User: What surface does this antibody Fv cover on its target, a bacterial DUF4258 domain-containing protein?

Target: MEVLGYKISKHLERYLSGIRSFIKTEWIARVILEPEFVEEVSEEEVRLWKKIPEFGNRFLRVVVNPKDKIIITAFF

Starting Fv: VH: QVQLVQSGAEVKKPGASVKVSCKAFGYTFTDSLMHWVRQAPGQGLEWVGWILDKYGSTNYAQKFQGRVTMTRDTSISTAYMELSRLRSDDTAVYYCARDDDDDNVMAIWGQGTMVTVSS VL: DIQMTQSPSSVSASVGDRVTIACRASESILNYVNWYQQRPGKAPQLLIYAASKLASGVPSRFSGSGSGTDFTLTINSLQPEDFATYYCQQNVEIPATFGGGTKLEIK

Computed backbone of the complex, before any changes:
Amino acid sequence: MEVLGYKISKHLERYLSGIRSFIKTEWIARVILEPEFVEEVSEEEVRLWKKIPEFGNRFLRVVVNPKDKIIITAFF
Amino acid sequence: QVQLVQSGAEVKKPGASVKVSCKAFGYTFTDSLMHWVRQAPGQGLEWVGWILDKYGSTNYAQKFQGRVTMTRDTSISTAYMELSRLRSDDTAVYYCARDDDDDNVMAIWGQGTMVTVSS
Amino acid sequence: DIQMTQSPSSVSASVGDRVTIACRASESILNYVNWYQQRPGKAPQLLIYAASKLASGVPSRFSGSGSGTDFTLTINSLQPEDFATYYCQQNVEIPATFGGGTKLEIK
Repeated sequence: MEVLGYKISKHLERYLSGIRSFIKTEWIARVILEPEFVEEVSEEEVRLWKKIPEFGNRFLRVVVNPKDKIIITAFF
Repeated sequence: QVQLVQSGAEVKKPGASVKVSCKAFGYTFTDSLMHWVRQAPGQGLEWVGWILDKYGSTNYAQKFQGRVTMTRDTSISTAYMELSRLRSDDTAVYYCARDDDDDNVMAIWGQGTMVTVSS
Repeated sequence: DIQMTQSPSSVSASVGDRVTIACRASESILNYVNWYQQRPGKAPQLLIYAASKLASGVPSRFSGSGSGTDFTLTINSLQPEDFATYYCQQNVEIPATFGGGTKLEIK
């Protein structure tokens, strides 16, 4: 599975594919495209945040490896 | 199917550091979250943080930020938690716990490692 | 942070009794509450997840219910091995948080 040209880690794929997953792929895409906050931890780890109105305006954090173009994880 | 075996009990003085290990058996270290949770004597459970085994990405509870470091060695299927500048209220049993693959639930727990901090 | 408030803190009961333990989240967590059993000197063990789903090998006398902010764990026909401490937990957002625990003692 890919989102905006990023591959998704197997951990995150399991998260998103469950019937009870509360995190939507569309939300991850929004965070990557228009983040409200960005933290560059290293060349292999960037953290992105955006509020998700559909989930109580909680911040969704998306962690990416921009070098390898992988979405590592996402969580509130 | 999976077992988590932790390192033995530790006794430390205030100001020291401790490094607890958690070795996985019954499968290859994979793309999963390993949590660390502690429990002071007679008290409840407190989340310390997690590490994503494959990528090494970490997240710590704010009270431990700056004092805890979580690492792993994928070649030996082992996760580590190091806590520095120990004080007496760090005395606790420290557990590693792994998410279940299907439901994102801390389903598999290590036996715990008692860390005692006394002067 | 989401606080998980558990009550009662302890309960004394007899074999065969029905026991109900309550857990309240400070914010809605939909149905994403987990329950753990911890026997003295042992690691916690997953009992129930997603409010009402029994973990593998858990006897049917255990049940869970609730959604939003209010959740319950029920033990029907208490057995000797059920004397333990029970924790509710949310893992919807970090930090993961646990209830304060309910110690179930034999009367």

Model: It covers a helical patch around target H11, R14 and Y15, loop residues F22 and F55, and strands carrying R58, I72, F75 and F76. Numbering runs sequentially along each chain, not by an antibody scheme. The structures, and whether each mutation helps or hurts, are computed predictions that no measurement confirms.

User: The first step combines heavy D to P at position 53, light Y to A at position 32 and light E to V at position 93. Heavy D53 has no stable contact, light Y32 touches target F22, and light E93 pairs with target R58 and touches F76. Is binding better?

Model: No, it's predicted to be far worse. No reliable pose emerges, and the mutations' effects can't be separated. The starting design remains the baseline, which changes only when a step improves on it.

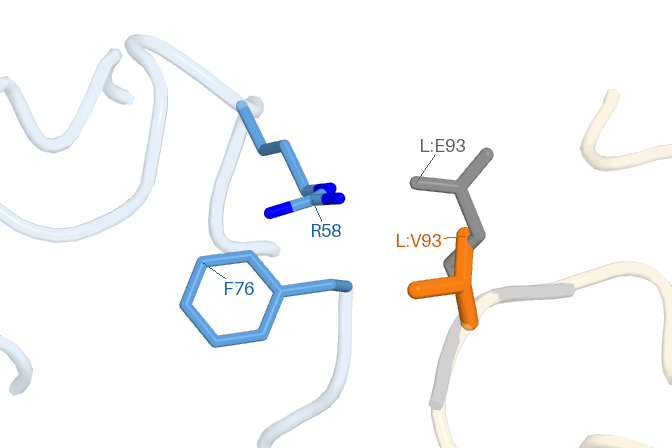
Light E to V at position 93, overlaid on the earlier pose near target R58 and F76, with the old side chain gray, the new orange and the target blue. Each close-up shows one of several predicted models, with close polar atoms joined by dashes; only those that persist from model to model count as bonds in the text.

User: Heavy L33, in CDR-H1, rests against target H11. How does L to G at position 33 alter recognition?

Model: Predicted recognition worsens sharply, leaving no dependable pose. Glycine probably leaves a hollow beside the helix and may loosen the loop.

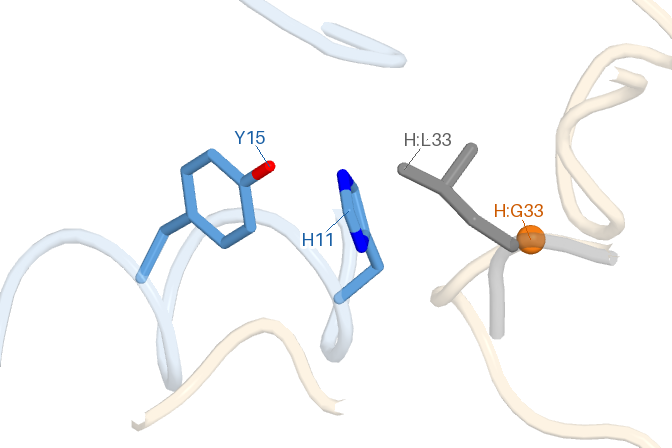
Heavy L to G at position 33, overlaid on the earlier pose near target H11 and Y15.

User: Heavy Y55, in CDR-H2, lies against target S9 and I72. Before I order Y to T at position 55, does it hurt?

Model: Yes, predicted binding suffers greatly. The Fv can't be placed with confidence, but threonine is plausibly too short to cover what the ring covers.

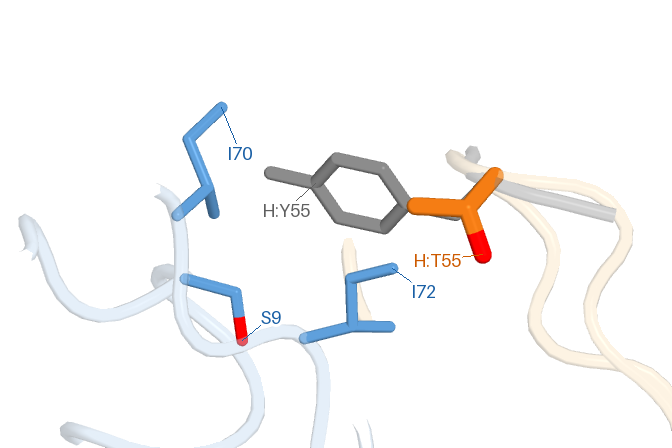
Heavy Y to T at position 55, overlaid on the earlier pose near target S9, I70 and I72.

User: Take heavy N to L at position 104, light K to N at position 53 and light V to L at position 92. Heavy N104 touches target Y15, light K53 has no regular partner, and light V92 meets target F22 and F55. Does the Fv hold on differently?

Model: Not really; the prediction is about the same, so none is kept. Both leucines retain the old contacts and reach target R20, light L92 through a backbone hydrogen bond. Extra contacts need not mean improvement.

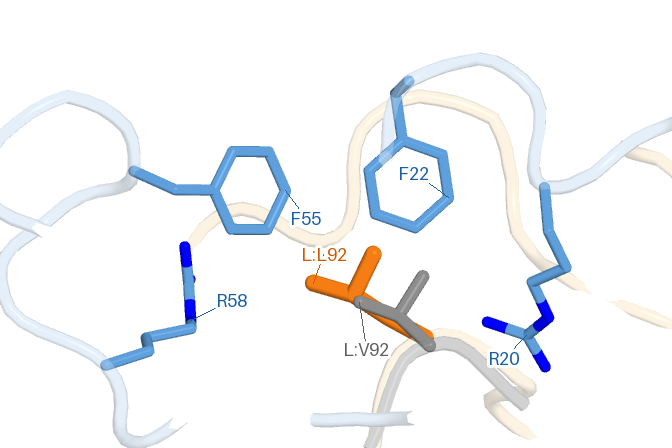
Light V to L at position 92, with target R20, F22, F55 and R58.

User: Now heavy L to K at position 33, heavy S to G at position 57 and light S to R at position 28. The originals respectively touch target H11, hydrogen-bond to E45 and make a backbone bond to R58. Will this bind worse?

Model: Yes, far worse in the prediction, with no trustworthy pose. Positive charges may suit this arginine-rich surface poorly, though no single mutation can be blamed.

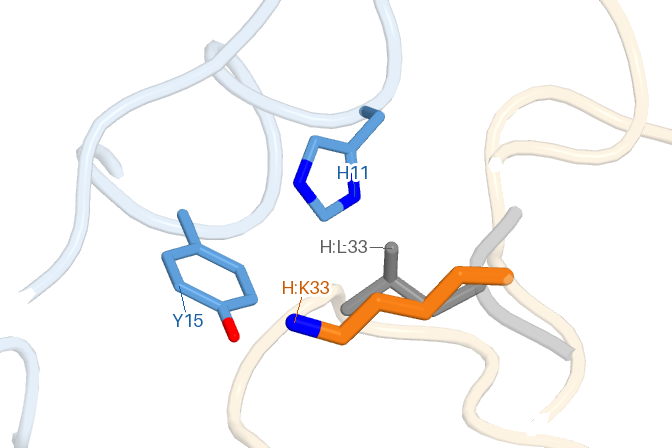
Heavy L to K at position 33, overlaid on the earlier pose near target H11 and Y15.

User: Light I94, in CDR-L3, touches target F75 and bonds backbone to backbone with F76. Is I to E at position 94 expected to enhance or reduce affinity?

Model: It's expected to enhance it, and becomes the baseline. Both contacts persist, while heavy N59 gains a hydrogen bond to target R61 and heavy D103 a salt bridge with target R14. An acid may complement the basic surface, but its own unchanged contacts don't explain the gain.

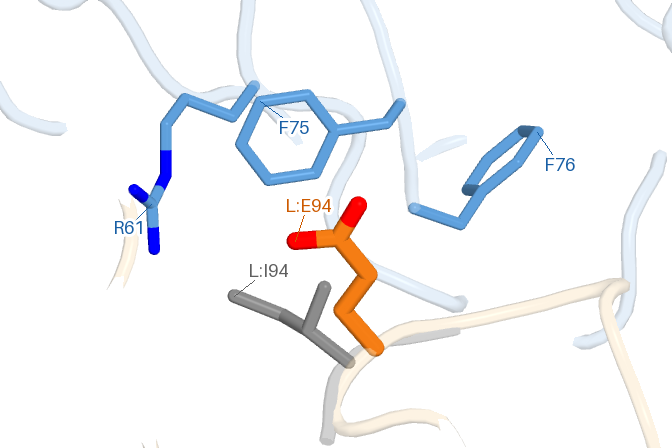
Light I to E at position 94, with target R61, F75 and F76.

User: In this baseline, heavy L33 touches target H11 and Y15. Is binding better after L to Y at position 33?

Model: Not better; it's predicted to be essentially unchanged, so leucine stays. Tyrosine keeps those contacts, reaches target R20 and hydrogen-bonds to R20 and T73. The cost of taking its hydroxyl out of water may offset those bonds.

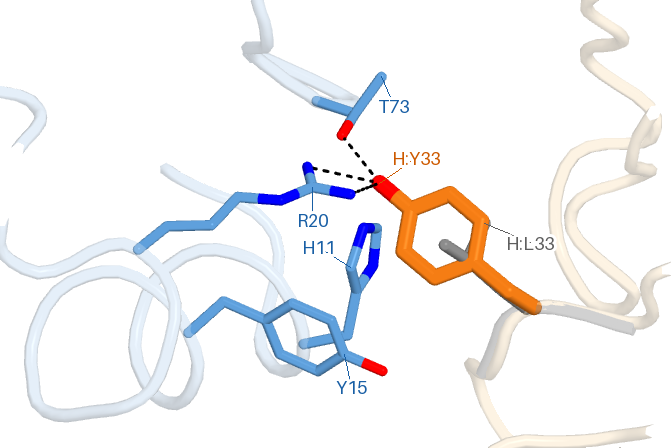
Heavy L to Y at position 33, with target H11, Y15, R20 and T73.

User: Heavy D31, in CDR-H1, hydrogen-bonds to the backbone of target K10 and H11, leans on H11, and bonds to R14 through its own backbone. How does D to T at position 31 alter recognition?

Model: Modelled recognition worsens. Threonine still touches the helix and bonds to target R14, but aspartate's side-chain bonds to the backbone disappear, as does heavy D103's salt bridge. A carboxylate probably suits the exposed amides at the helix's start better.

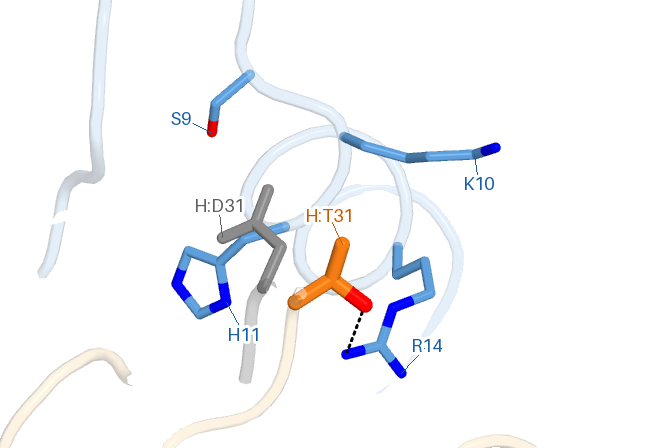
Heavy D to T at position 31, with target S9, K10, H11 and R14.

User: Before I order heavy D to L at position 31, replacing that same helix-binding aspartate, does it hurt?

Model: Yes, computed binding suffers badly, and no convincing pose remains. Leucine has a similar shape but no side-chain hydrogen bonding, which suggests polarity matters here.

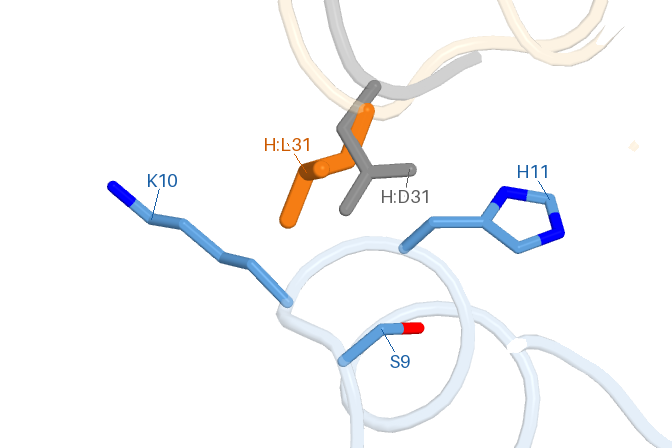
Heavy D to L at position 31, with target S9, K10 and H11.

User: Light V92, in CDR-L3, sits against target F22 and F55. With V to E at position 92, does the Fv hold on differently?

Model: Yes, it's predicted to lose some hold. Glutamate keeps both contacts and adds a salt bridge with target R58, but putting a charge against those rings probably costs more than the bridge returns.

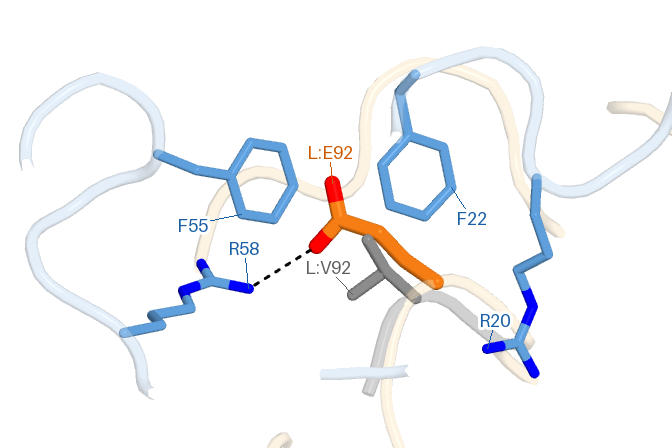
Light V to E at position 92, with target R20, F22, F55 and R58.

User: Heavy W50, in CDR-H2, presses on target F75. Will W to M at position 50 bind worse?

Model: Yes, far worse by prediction. Methionine still touches target F75, while heavy D31 stops leaning on target H11. A thin, flexible chain probably can't replace the support of tryptophan's broad ring.

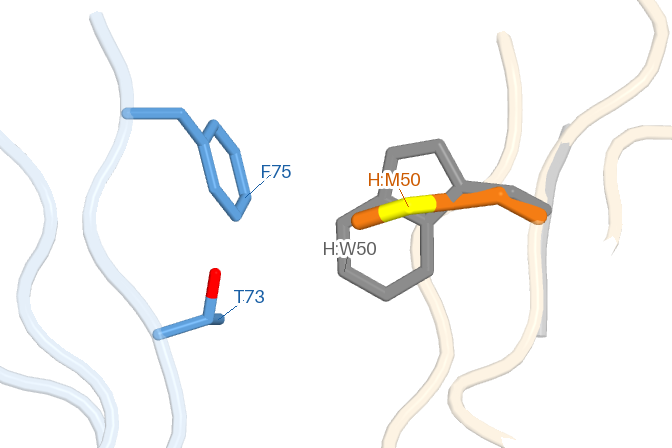
Heavy W to M at position 50, with target T73 and F75.

User: Consider heavy L to F at position 33, light A to Q at position 55 and light E to I at position 93. Heavy L33 touches target H11 and Y15, light A55 has no lasting contact, and light E93 pairs with target R58 and touches F76. Enhancing or reducing?

Model: Expected to be enhancing, and all three enter the baseline. Heavy F33 adds contact with target R20. Light I93 lies against target R58 and F76 without the salt bridge, and light Q55 remains unengaged. Nearby, light Y32 gains a bond to target S21, while light S28 loses its bond to target R58. Better nonpolar packing may be responsible, but no mutation earns individual credit.

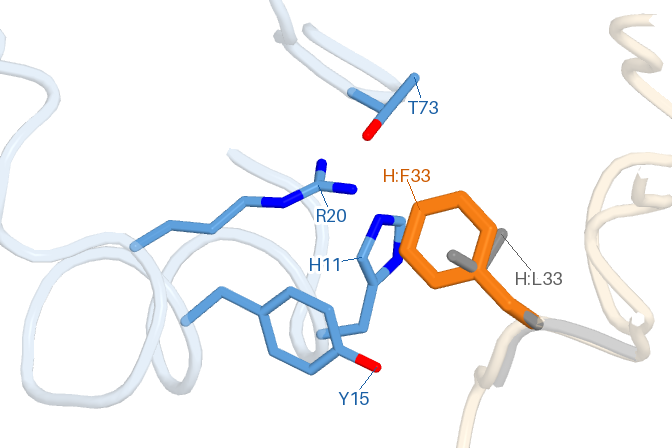
Heavy L to F at position 33, with target H11, Y15, R20 and T73.

User: Next come heavy L to D at position 52, light I to F at position 93 and light E to I at position 94. Heavy L52 touches target H11 and T73, and light I93 meets target R58 and F76. Light E94 now pairs with target R20 besides contacting F75 and F76. Is binding better?

Model: No, it's predicted to be far worse, without a reliable pose. Burying an acid and undoing the earlier gain at light 94 may both contribute, but this step can't separate the causes.

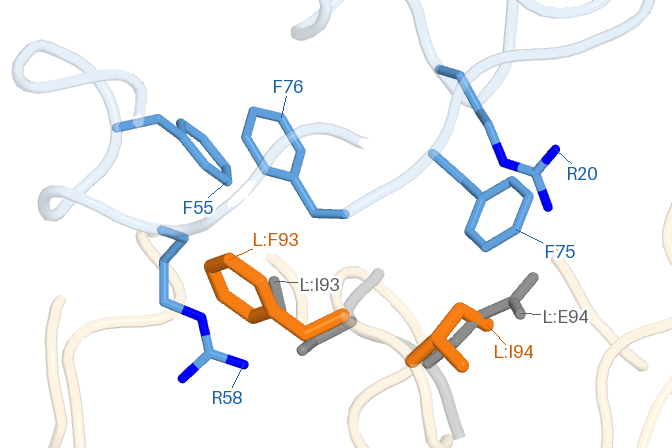
Light E to I at position 94 and I to F at position 93, with target R20, F55, R58, F75 and F76.

User: Heavy D31 now has an added hydrogen bond to target H11. How does D to L at position 31 alter recognition on this baseline?

Model: Predicted recognition again worsens greatly. Leucine keeps only the backbone bond to target R14, so the gains elsewhere apparently can't make up for losing aspartate.

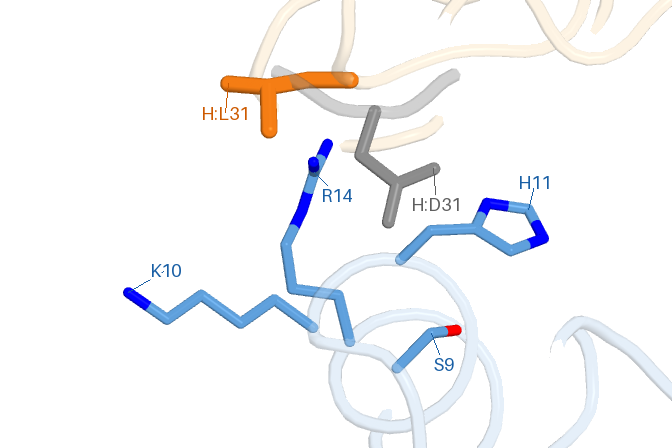
Heavy D to L at position 31, with target S9, K10, H11 and R14.

User: Heavy N59, in CDR-H2, hydrogen-bonds to target R61 and touches F75. Before I order N to T at position 59, does it hurt?

Model: Yes, modelled binding suffers. Threonine keeps the bond but loses target F75, and light E94 switches its salt bridge from target R20 to R61. Asparagine's reach probably serves both neighbours better.

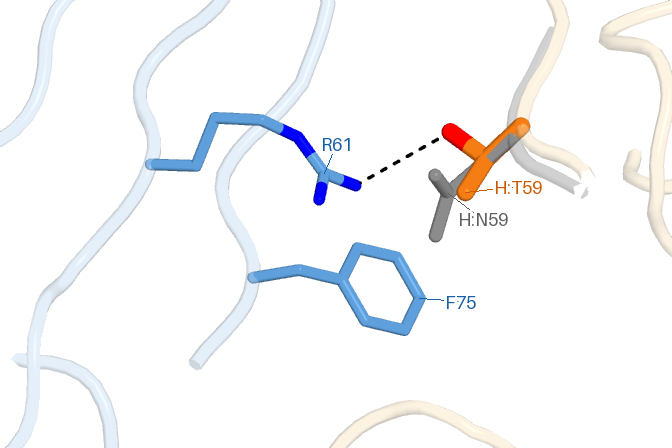
Heavy N to T at position 59, with target R61 and F75.

User: With heavy D to Y at position 31, replacing the aspartate bonded to target K10, H11 and R14, does the Fv hold on differently?

Model: Yes, its predicted hold is far weaker. Tyrosine touches target K10 but bonds to H11 and R14 only through its own backbone. Bulk seems no substitute for the carboxylate.

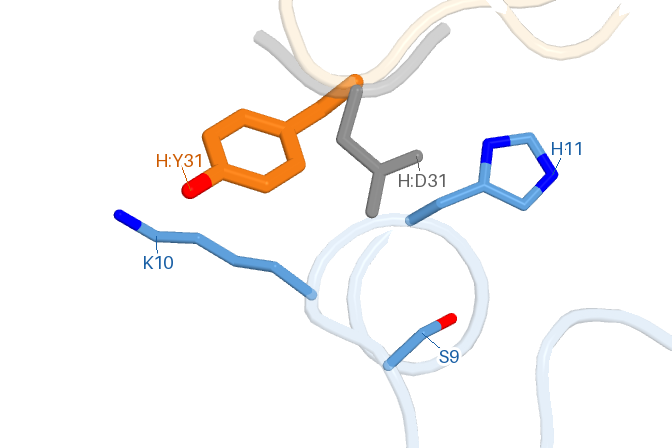
Heavy D to Y at position 31, with target S9, K10 and H11.

User: Heavy Y55 currently covers target S9, I70 and I72. Will Y to Q at position 55 bind worse?

Model: Yes, much worse in the model. Glutamine touches only target I72, and heavy D31 loses its side-chain bonds to the helix. The ring may both cover the isoleucines and steady that neighbouring contact.

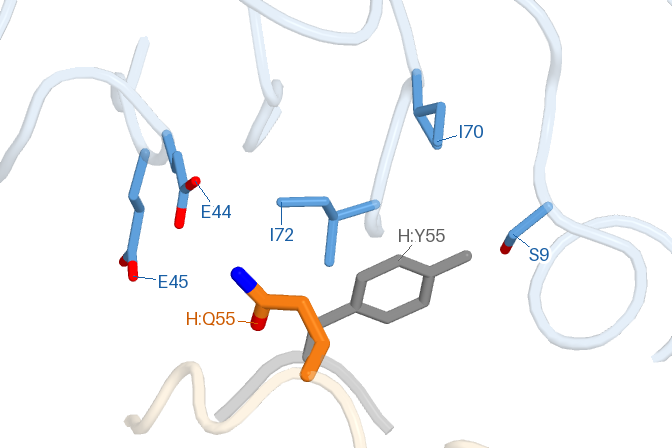
Heavy Y to Q at position 55, with target S9, E44, E45, I70 and I72.

User: Heavy D103, in CDR-H3, touches target R14 and Y15 and forms a salt bridge with R14. Is D to T at position 103 expected to enhance or reduce affinity?

Model: It's expected to enhance it, and is carried forward. Threonine makes no consistent contact, but heavy D101 takes over the bridge to target R14, and heavy N104 settles against target Y15 and I19. Light V92 loses target F55. The benefit is probably indirect, through a better arrangement of this acidic loop.

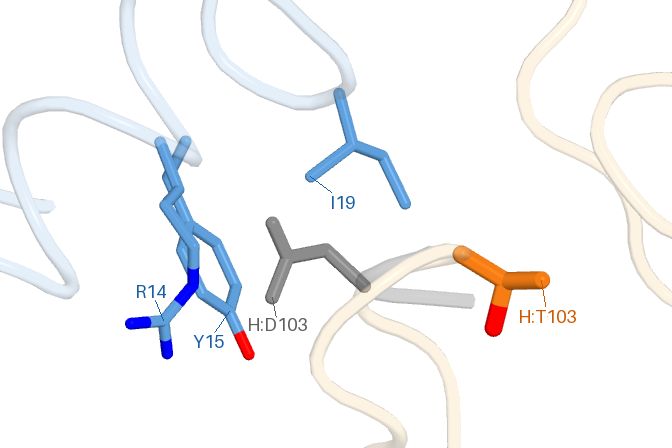
Heavy D to T at position 103, with target R14, Y15 and I19.

User: Which design is best overall, and what does this target want?

Model: The best is this latest baseline: VH: QVQLVQSGAEVKKPGASVKVSCKAFGYTFTDSFMHWVRQAPGQGLEWVGWILDKYGSTNYAQKFQGRVTMTRDTSISTAYMELSRLRSDDTAVYYCARDDDDTNVMAIWGQGTMVTVSS VL: DIQMTQSPSSVSASVGDRVTIACRASESILNYVNWYQQRPGKAPQLLIYAASKLQSGVPSRFSGSGSGTDFTLTINSLQPEDFATYYCQQNVIEPATFGGGTKLEIK

It carries heavy F33 and T103 with light Q55, I93 and E94. It's predicted to bind far better than the start, with a confidently modelled interface.

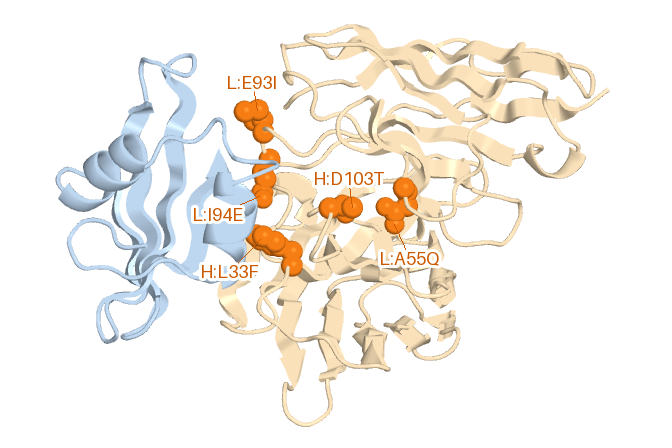
The whole final complex, with the target pale blue, the binder pale orange and side chains that differ from the start as orange spheres.

The predictions favor aspartate at heavy 31 for the start of the target's helix, and aromatic rings at heavy 50 for target F75 and heavy 55 for target I70 and I72. They favor a large uncharged side chain at heavy 33, and asparagine at heavy 59 to span target R61 and F75. Threonine suits heavy 103, with heavy D101 pairing with target R14.

On the light chain, they favor a nonpolar residue at 92 beside target F22 and glutamate at 94, whose backbone bonds to target F76. Isoleucine at 93 is supported only in combination.

They argue against stripping the side chain from heavy 33, shrinking the rings at heavy 50 and 55, replacing heavy D31, or putting an acid at light 92 for the sake of a salt bridge.